Designing a minibinder against a YlbF family regulator

How do you bind a helical surface where oily and charged groups lie side by side? That is the problem posed by our target, a YlbF family regulator from Bacillota. Its phenylalanines, leucines and methionines sit among glutamates and glutamines, and burying the first group risks stripping water from the second.

Here is the target: MSIIEKARELAGSLSGSKELATMREAEKMMLENQEARNSIAQFDEKQKAYQAAQAQGQDLTEEQMKELEELELKMLNNPYVYNFFKAQQEFQAILESINNIIGEAIGVKPQGCGCEEDSCGCGPTGDEPCGGCSGCA

And here is the starting binder, 63 residues long, which meets the target with two helices: SMSPAAAFLRLLHLITWIKLLRVKRRERRTGRRREARREAERIERARRLTMDVVQAIYDREEQ

Predicted starting complex, target first:
Amino acid sequence: MSIIEKARELAGSLSGSKELATMREAEKMMLENQEARNSIAQFDEKQKAYQAAQAQGQDLTEEQMKELEELELKMLNNPYVYNFFKAQQEFQAILESINNIIGEAIGVKPQGCGCEEDSCGCGPTGDEPCGGCSGCA
Amino acid sequence: SMSPAAAFLRLLHLITWIKLLRVKRRERRTGRRREARREAERIERARRLTMDVVQAIYDREEQ
């Protein structure tokens, strides 16, 4: 069996995976919920305003960062938003694992979970994706 | 209206921005600039990988 044929088999498994289906269903349910859409729009509006200021060389103040953090928490308190973010993280983790398996097989640097912060992207959740990494949030 | 691919990519952008903001806050608290840089690079690499795969899926479905 050729390398390309095996790659097509992998793509088929990924396309039919439960992780992909769960993420797409969670997205649909989230976008159909008005409260979820409103919380996303509120964060999006503020993020765009601050991103435009950053593009002009202005750093976010501590107050602005706290404001965005509060909006983020409000958004994640919505179960539809939380479910989508969780499902997206799980699908992304599958993609990262595939990439790491290929990289290890050809001698390119493995991406073990070495982060100590809550922004590490490995693992099943977005809040603490590296299991047992730091534990602080 | 917006295509399903465009809607997803917009949401992926917001998720990535949140993760990068968390990295920035940790950097300010700890002063660990190299760790923050490596984590930001990993987050962006994961975003690009996800974007490419999902874009390809939606493109295939439109055919």

All structures and effects on binding here are computed, not measured. Each variant makes one or two replacements in the best binder so far, which we will call the baseline.

1. We begin in helix 1 with Lys19→Ser, which scores below the baseline. Lysine hydrogen-bonds to target Gln89, whereas serine finds no lasting partner, probably because it is too short. The hydrogen bond from binder Thr50 to target Gln92 also disappears. We keep the lysine.

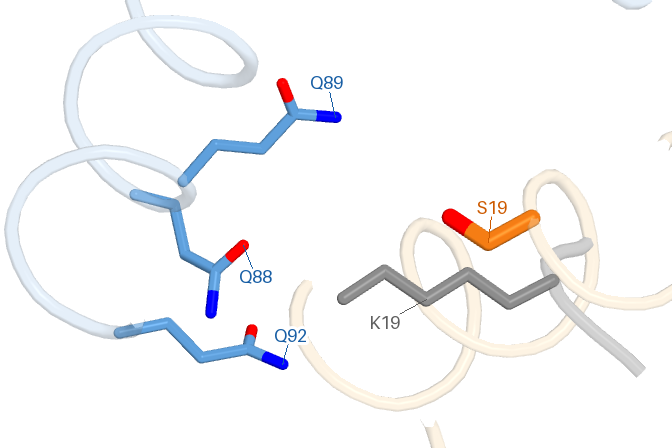
Lys19→Ser, with the old side chain in gray, the new one in orange, and target Gln88, Gln89 and Gln92 in blue. Throughout, dashed lines are the polar contacts of just the one model drawn; the text counts only contacts that most of the models share.

2. Lys24→Phe in helix 1, together with Glu61→Lys in helix 2, is disfavored by the calculation. The phenylalanine rests against target Met65, which the lysine only grazes, but position 61 loses its salt bridge to target Arg24. Elsewhere, binder Ile18 gains contact with target Met75, and binder Lys19 hydrogen-bonds to target Gln92. The charge reversal is a plausible cost, though we cannot separate the replacements. Neither is kept.

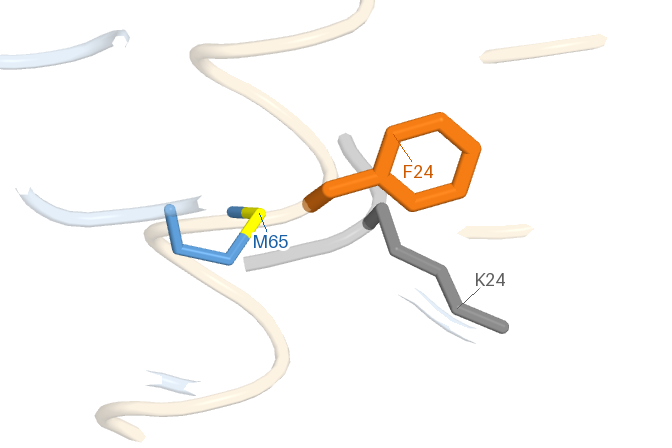
Lys24→Phe beside target Met65.

3. Phe8→Leu, early in helix 1, is expected to enhance affinity. The ring lies against target Met23, Glu27 and Phe84; leucine keeps the latter two and gives up Met23. Meanwhile, binder Leu12 comes into contact with target Gln88. Perhaps the smaller side chain lets the helix settle more comfortably. Leu8 joins the baseline.

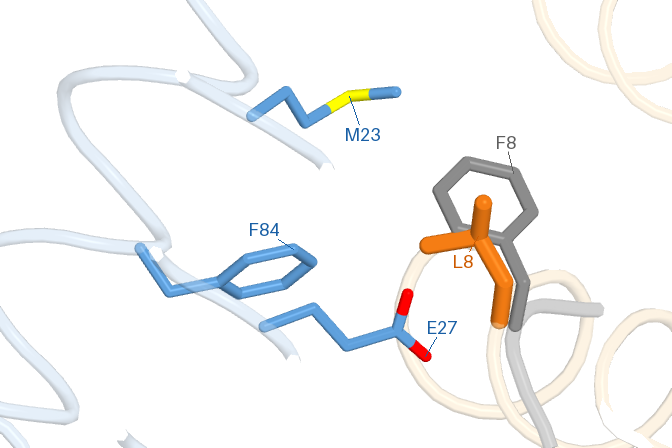
Phe8→Leu with target Met23, Glu27 and Phe84.

4. In helix 2, Thr50→Glu scores above the baseline. Threonine hydrogen-bonds to target Gln92 and touches target Leu95. Glutamate preserves both interactions, adds a hydrogen bond to target Gln88, and lies along that residue and target Phe91. Binder Lys19 gains a hydrogen bond to target Gln92, while binder Val53 loses touch with target Phe91. The longer side chain seems to suit this mixed patch, offering methylenes to the nonpolar groups and a carboxylate to the amides. We carry Glu50 forward.

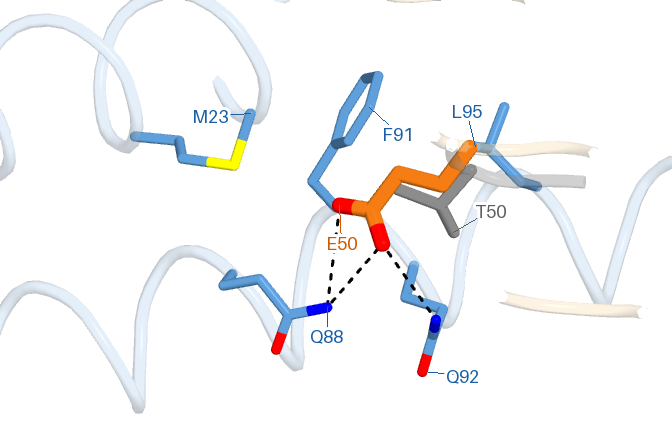
Thr50→Glu among target Gln88, Phe91, Gln92 and Leu95.

5. Glu61→Asp, near the end of helix 2, is expected to reduce affinity. Both acids form a salt bridge with target Arg24, so the contacts alone do not explain the result. Aspartate's shorter reach may make the geometry less comfortable. Glu61 stays.

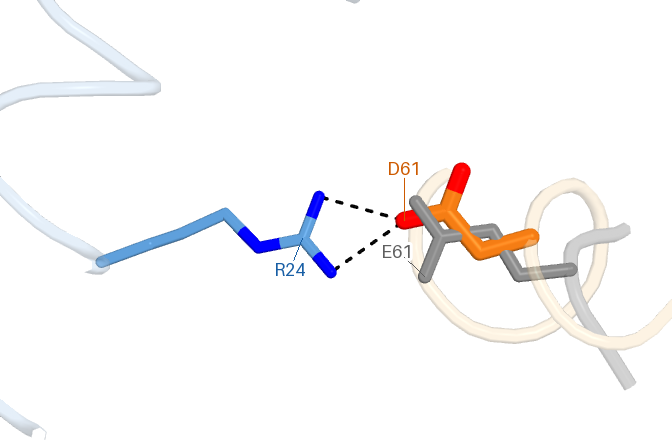
Glu61→Asp opposite target Arg24.

6. Now take Arg10→Phe and Trp17→Tyr, both in helix 1: the calculation favors the pair. Arg10, which pairs with target Asp44 in the starting design, has no stable contact in this baseline, while phenylalanine leans on target Ile40 and Asp44. Tyrosine retains tryptophan's contacts with target Gln47 and Gln54, adds target Phe43 and Leu68, and hydrogen-bonds to that same Gln54. Either replacement could be helping by covering more nonpolar surface, and both enter the baseline.

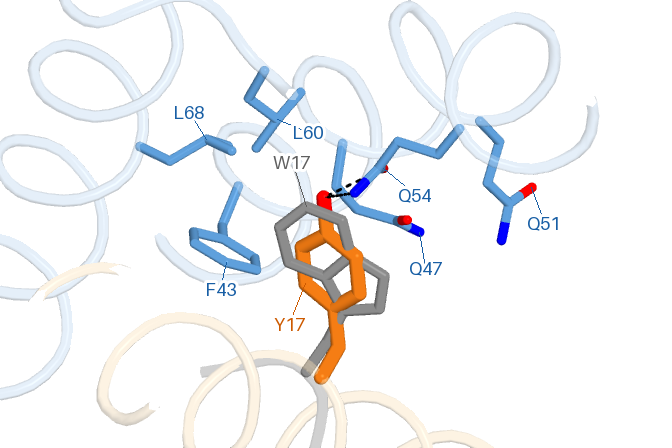
Trp17→Tyr with target Phe43, Gln47, Gln54 and Leu68.

7. Arg34→Met, in helix 2, scores about level with the baseline. Arginine only brushes target Cys120, and methionine makes no persistent contact, so there is apparently little to lose or gain. The baseline stands.

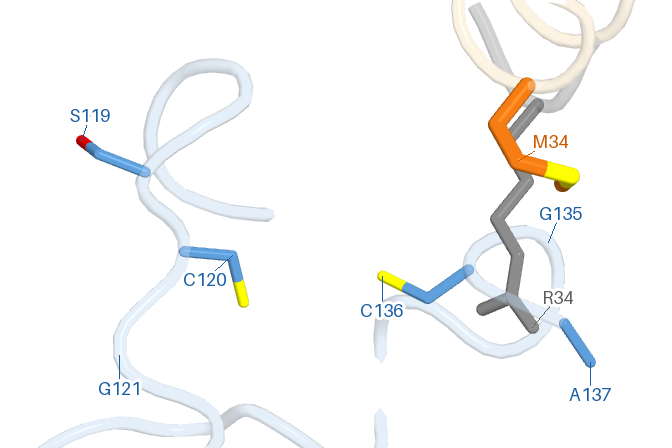
Arg34→Met with target Ser119, Cys120 and Gly121.

8. The helix 1 pair Ile18→Phe and Lys24→Glu scores below the baseline. Isoleucine fits among target Phe43, Glu72 and Phe85, and the larger phenylalanine loses the Phe43 contact. Glutamate at 24 still touches target Met65 but forfeits lysine's salt bridge to target Asp59. Poorer shape, an acid facing an acidic region, or both could be responsible. We keep Ile18 and Lys24.

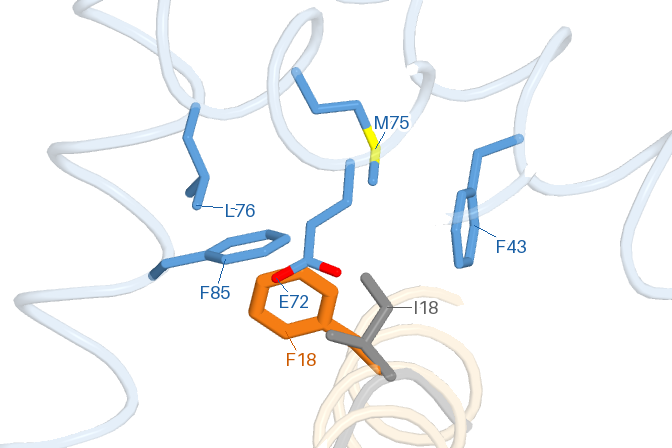
Ile18→Phe among target Phe43, Glu72, Met75, Leu76 and Phe85.

9. With Arg28→Val in helix 1 and Arg34→Trp in helix 2, predicted affinity is essentially unchanged. Arg28 hydrogen-bonds to the backbone of target Leu60 and forms a salt bridge with target Glu62; valine merely skims target Met65. Tryptophan trades a glancing contact with target Cys120 for a place against target Asp127, and binder Ala46 separates from target Glu96. These changes may cancel, or each may matter little. Neither replacement is adopted.

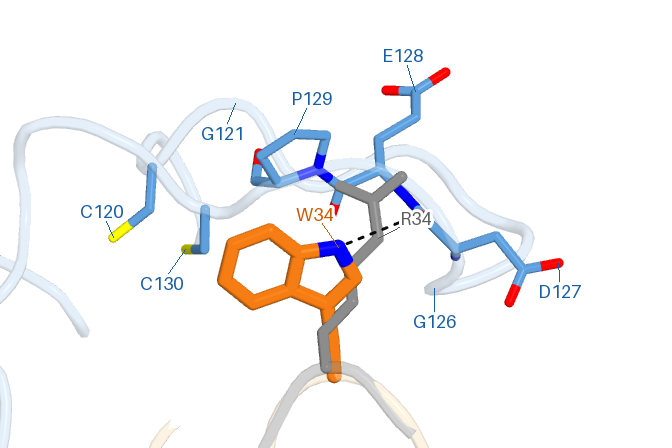
Arg34→Trp with target Cys120, Asp127 and their neighbors.

10. Arg42→Glu reverses a charge in helix 2, and the calculation is indifferent. Although Arg42 pairs with target Glu96 in the starting design, neither it nor glutamate holds a contact now, which probably explains the tolerance. Arginine remains.

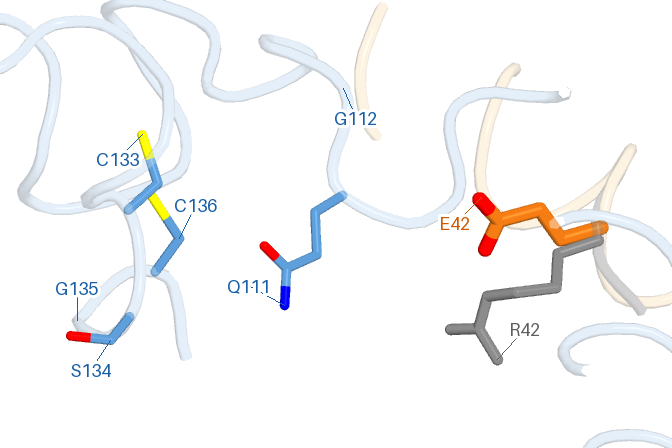
Arg42→Glu with target Gln111, Gly112 and Cys133 through Cys136.

11. Glu39→Leu, also in helix 2, scores much like the baseline. Leucine reaches target Ser119, where glutamate has no regular partner. Binder Arg22 picks up target Thr125 and the backbone of target Pro124, and binder Arg26 meets target Ser119, while binder Ala46 loses target Glu96. The new contacts lie in the target's glycine- and cysteine-rich tail, which may be too mobile to reward them. We stay with Glu39.

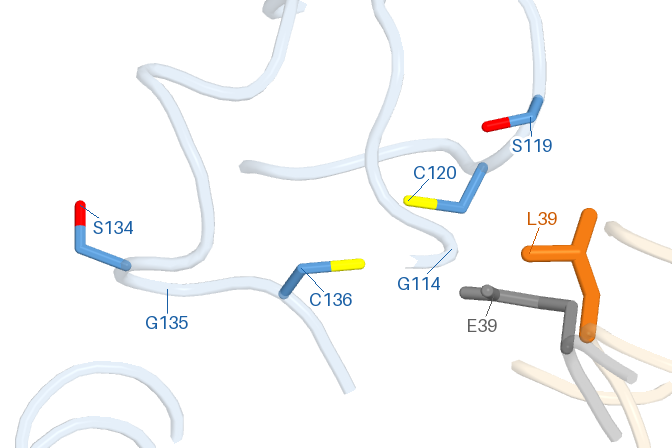
Glu39→Leu with target Gly114, Ser119 and Cys120.

12. Back in helix 1, Ile15→Tyr with Tyr17→Phe is expected to reduce affinity. Isoleucine contacts target Phe84, Phe85 and Gln88; tyrosine keeps only Phe85 of these, while touching and hydrogen-bonding to target Gln89. At 17, phenylalanine retains target Phe43 and Gln47 but loses target Leu68 and Gln54, hydrogen bond included. Elsewhere, binder Leu14 and Arg22 gain contacts, and binder Glu35 approaches the like charge of target Glu116. Lost packing at either replaced position could explain the result, and both replacements are dropped.

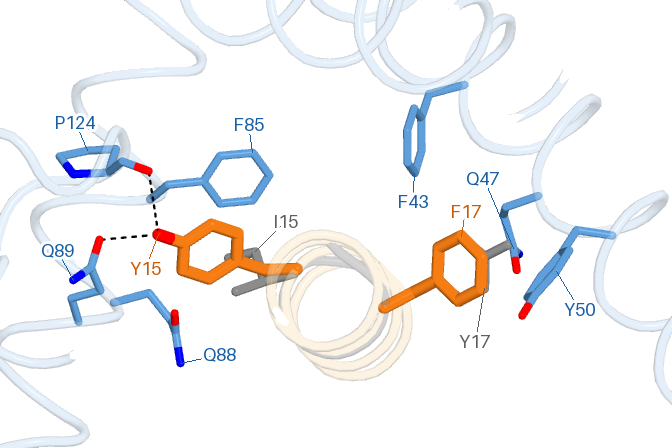
Ile15→Tyr and Tyr17→Phe with target Phe43, Gln47, Phe85, Gln88 and Gln89.

13. Arg45→Gly, within helix 2, leaves expected affinity about where it is. Removing the side chain removes a contact with Gln111 in a target loop, suggesting that this contact contributes little. The baseline keeps its arginine.

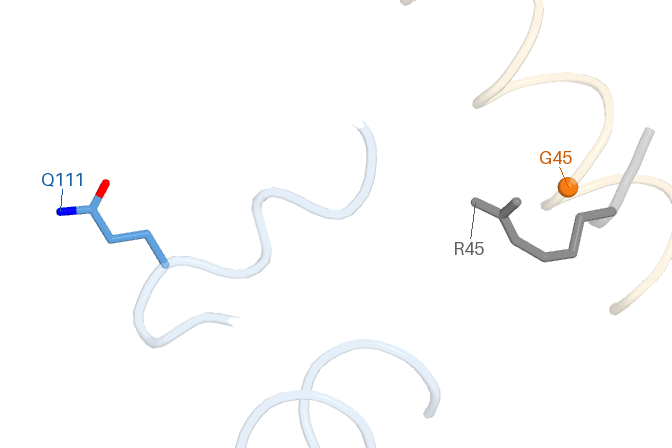
Arg45→Gly beside target Gln111.

14. Phe10→Trp and Leu21→Glu, together in helix 1, score far below the baseline. Before the change, Phe10 covers target Ile40 and Asp44, and Leu21 nestles among target Phe43, Met65 and Leu68. The variant cannot be placed reliably on the target, so we have no new contacts to read. A carboxylate in that oily cluster would probably be costly, but the bulkier tryptophan may also interfere. Neither goes forward.

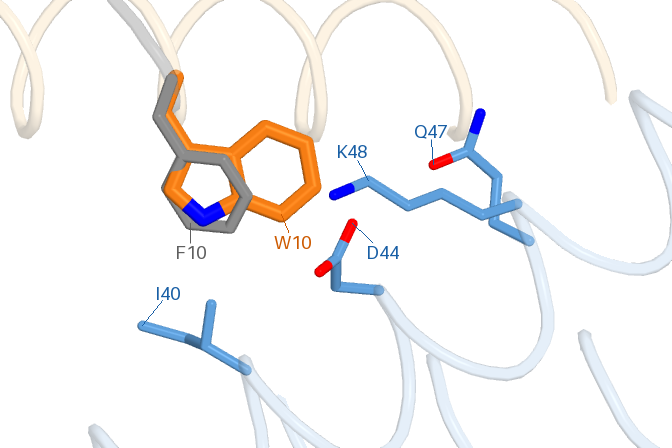
Phe10→Trp with target Ile40, Asp44, Gln47 and Lys48.

15. Leu12→Lys in helix 1, combined with Glu50→Met in helix 2, is strongly disfavored. In the baseline, both positions touch target Gln88, and Glu50 hydrogen-bonds to target Gln88 and Gln92. No trustworthy arrangement emerges for the variant, leaving us to reason from chemistry: methionine is a poor substitute for a carboxylate as an acceptor, and lysine brings charge to a packing position. We cannot apportion the loss, and we retain Leu12 and Glu50.

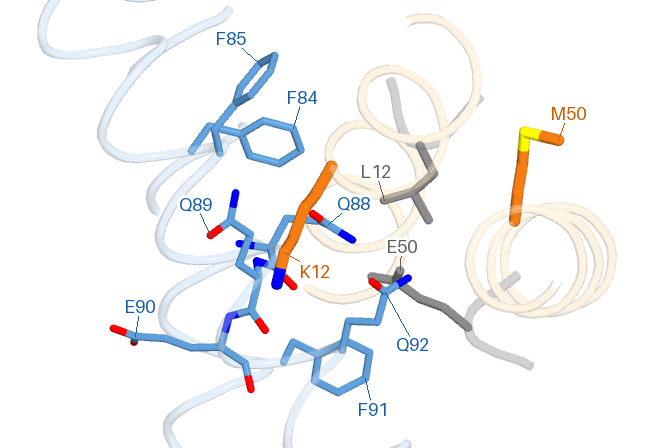
Leu12→Lys and Glu50→Met, overlaid on the baseline's pose, with target Phe84, Gln88, Phe91 and Gln92.

16. For Arg32→Lys, in the loop between the binder's helices, the calculation shows no real preference. The charge is conserved and neither side chain engages the target consistently, so a neutral result makes sense. Arg32 stays.

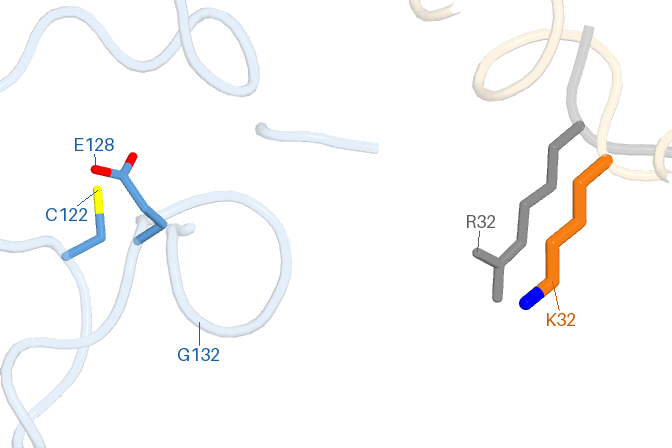
Arg32→Lys with target Cys122, Glu128 and Gly132.

17. Arg38→Gln, in helix 2, scores on a par with the baseline. Neither residue has a settled partner on the target, and this charge appears dispensable. The replacement is not taken up.

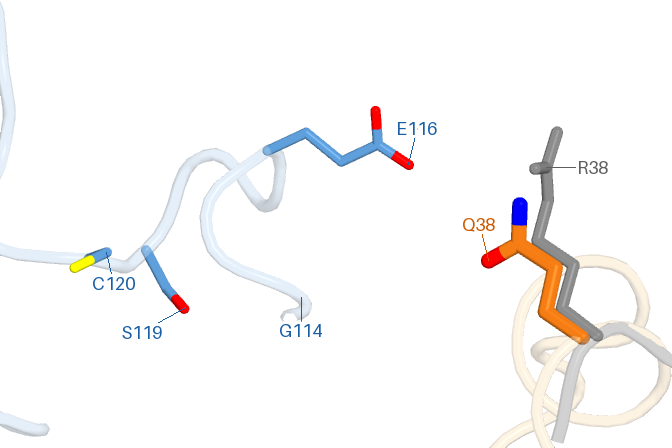
Arg38→Gln with target Gly114, Glu116, Ser119 and Cys120.

18. Farther along helix 2, Arg60→Gln has little predicted effect on affinity. The position makes no sustained contact before or after. Binder Ala46 again parts from target Glu96 without an evident penalty, suggesting that this contact is a minor one. The baseline is unchanged.

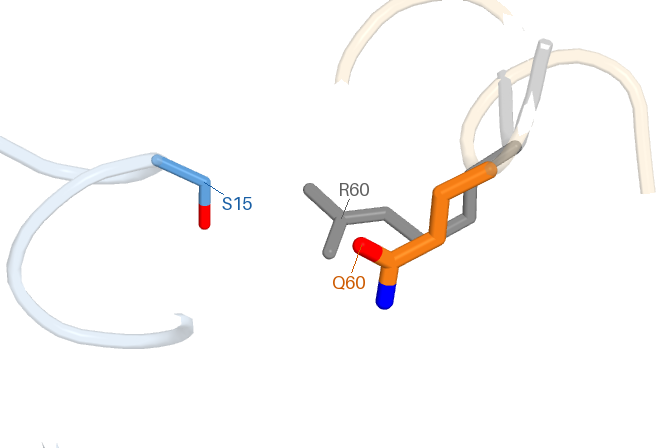
Arg60→Gln with target Ser15.

19. Pro4→Tyr, at the start of helix 1, is expected to reduce affinity sharply. Proline makes only a faint contact with target Glu27, and the variant's position on the target is uncertain, so the contacts do not account for so large a loss. Proline may help define the start of the helix, or tyrosine may be too bulky here. We keep Pro4.

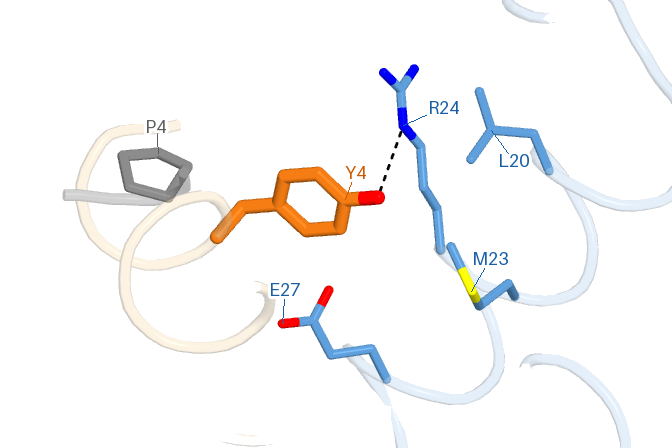
Pro4→Tyr with target Leu20, Met23, Arg24 and Glu27.

The best design overall is therefore variant 6, which carries Phe8→Leu, Arg10→Phe, Trp17→Tyr and Thr50→Glu. It scores far above the starting binder, and its interface is predicted with confidence.

Here is its sequence: SMSPAAALLFLLHLITYIKLLRVKRRERRTGRRREARREAERIERARRLEMDVVQAIYDREEQ

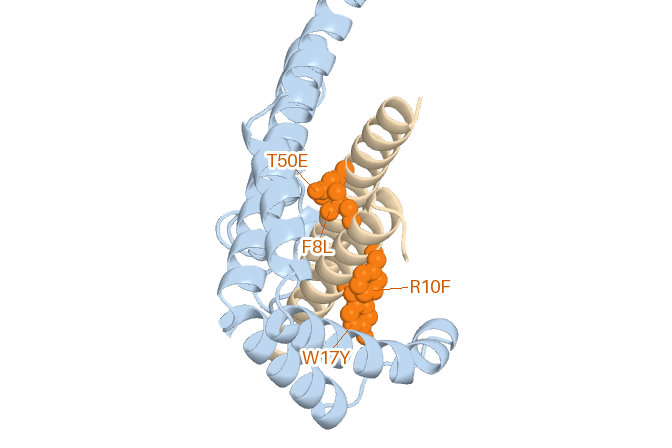
The whole final complex, with the target in pale blue, the binder in pale orange, and side chains that differ from the start as orange spheres.

So what does this target want? The predictions favor a largely nonpolar face on helix 1. Binder Leu8, Phe10, Leu11 and Ile15 cover the region around target Ile40, Phe84 and Phe85, while binder Leu14, Tyr17, Ile18 and Leu21 gather around target Phe43. Fit seems to matter more than size: leucine is preferred to phenylalanine at 8, and tyrosine at 17, though tested only alongside other replacements, offers both a ring and a hydrogen bond.

Around that face, the predictions favor polar side chains with reach: Lys19 and Glu50 toward the target's glutamines, and glutamate rather than aspartate at 61 toward target Arg24. In the modelled complex, binder Arg22, Lys24, Arg25 and Arg28 meet the target's acids, and binder Leu49, Val53 and Ile57 add nonpolar contact from helix 2.

The calculations argue against shortening the binder's side chains at 19 or 61, and against tyrosine at 4. With less certainty, because the replacements come in pairs, they discourage charge at 12 or 21, aromatic rings at 15 or 18, tryptophan at 10, and giving up Lys24 or Glu50. The changes tried at 32, 34, 38, 39, 42, 45 and 60 make little difference, even when they add contacts with the target's tail. The predicted gains all come from positions that face its helices.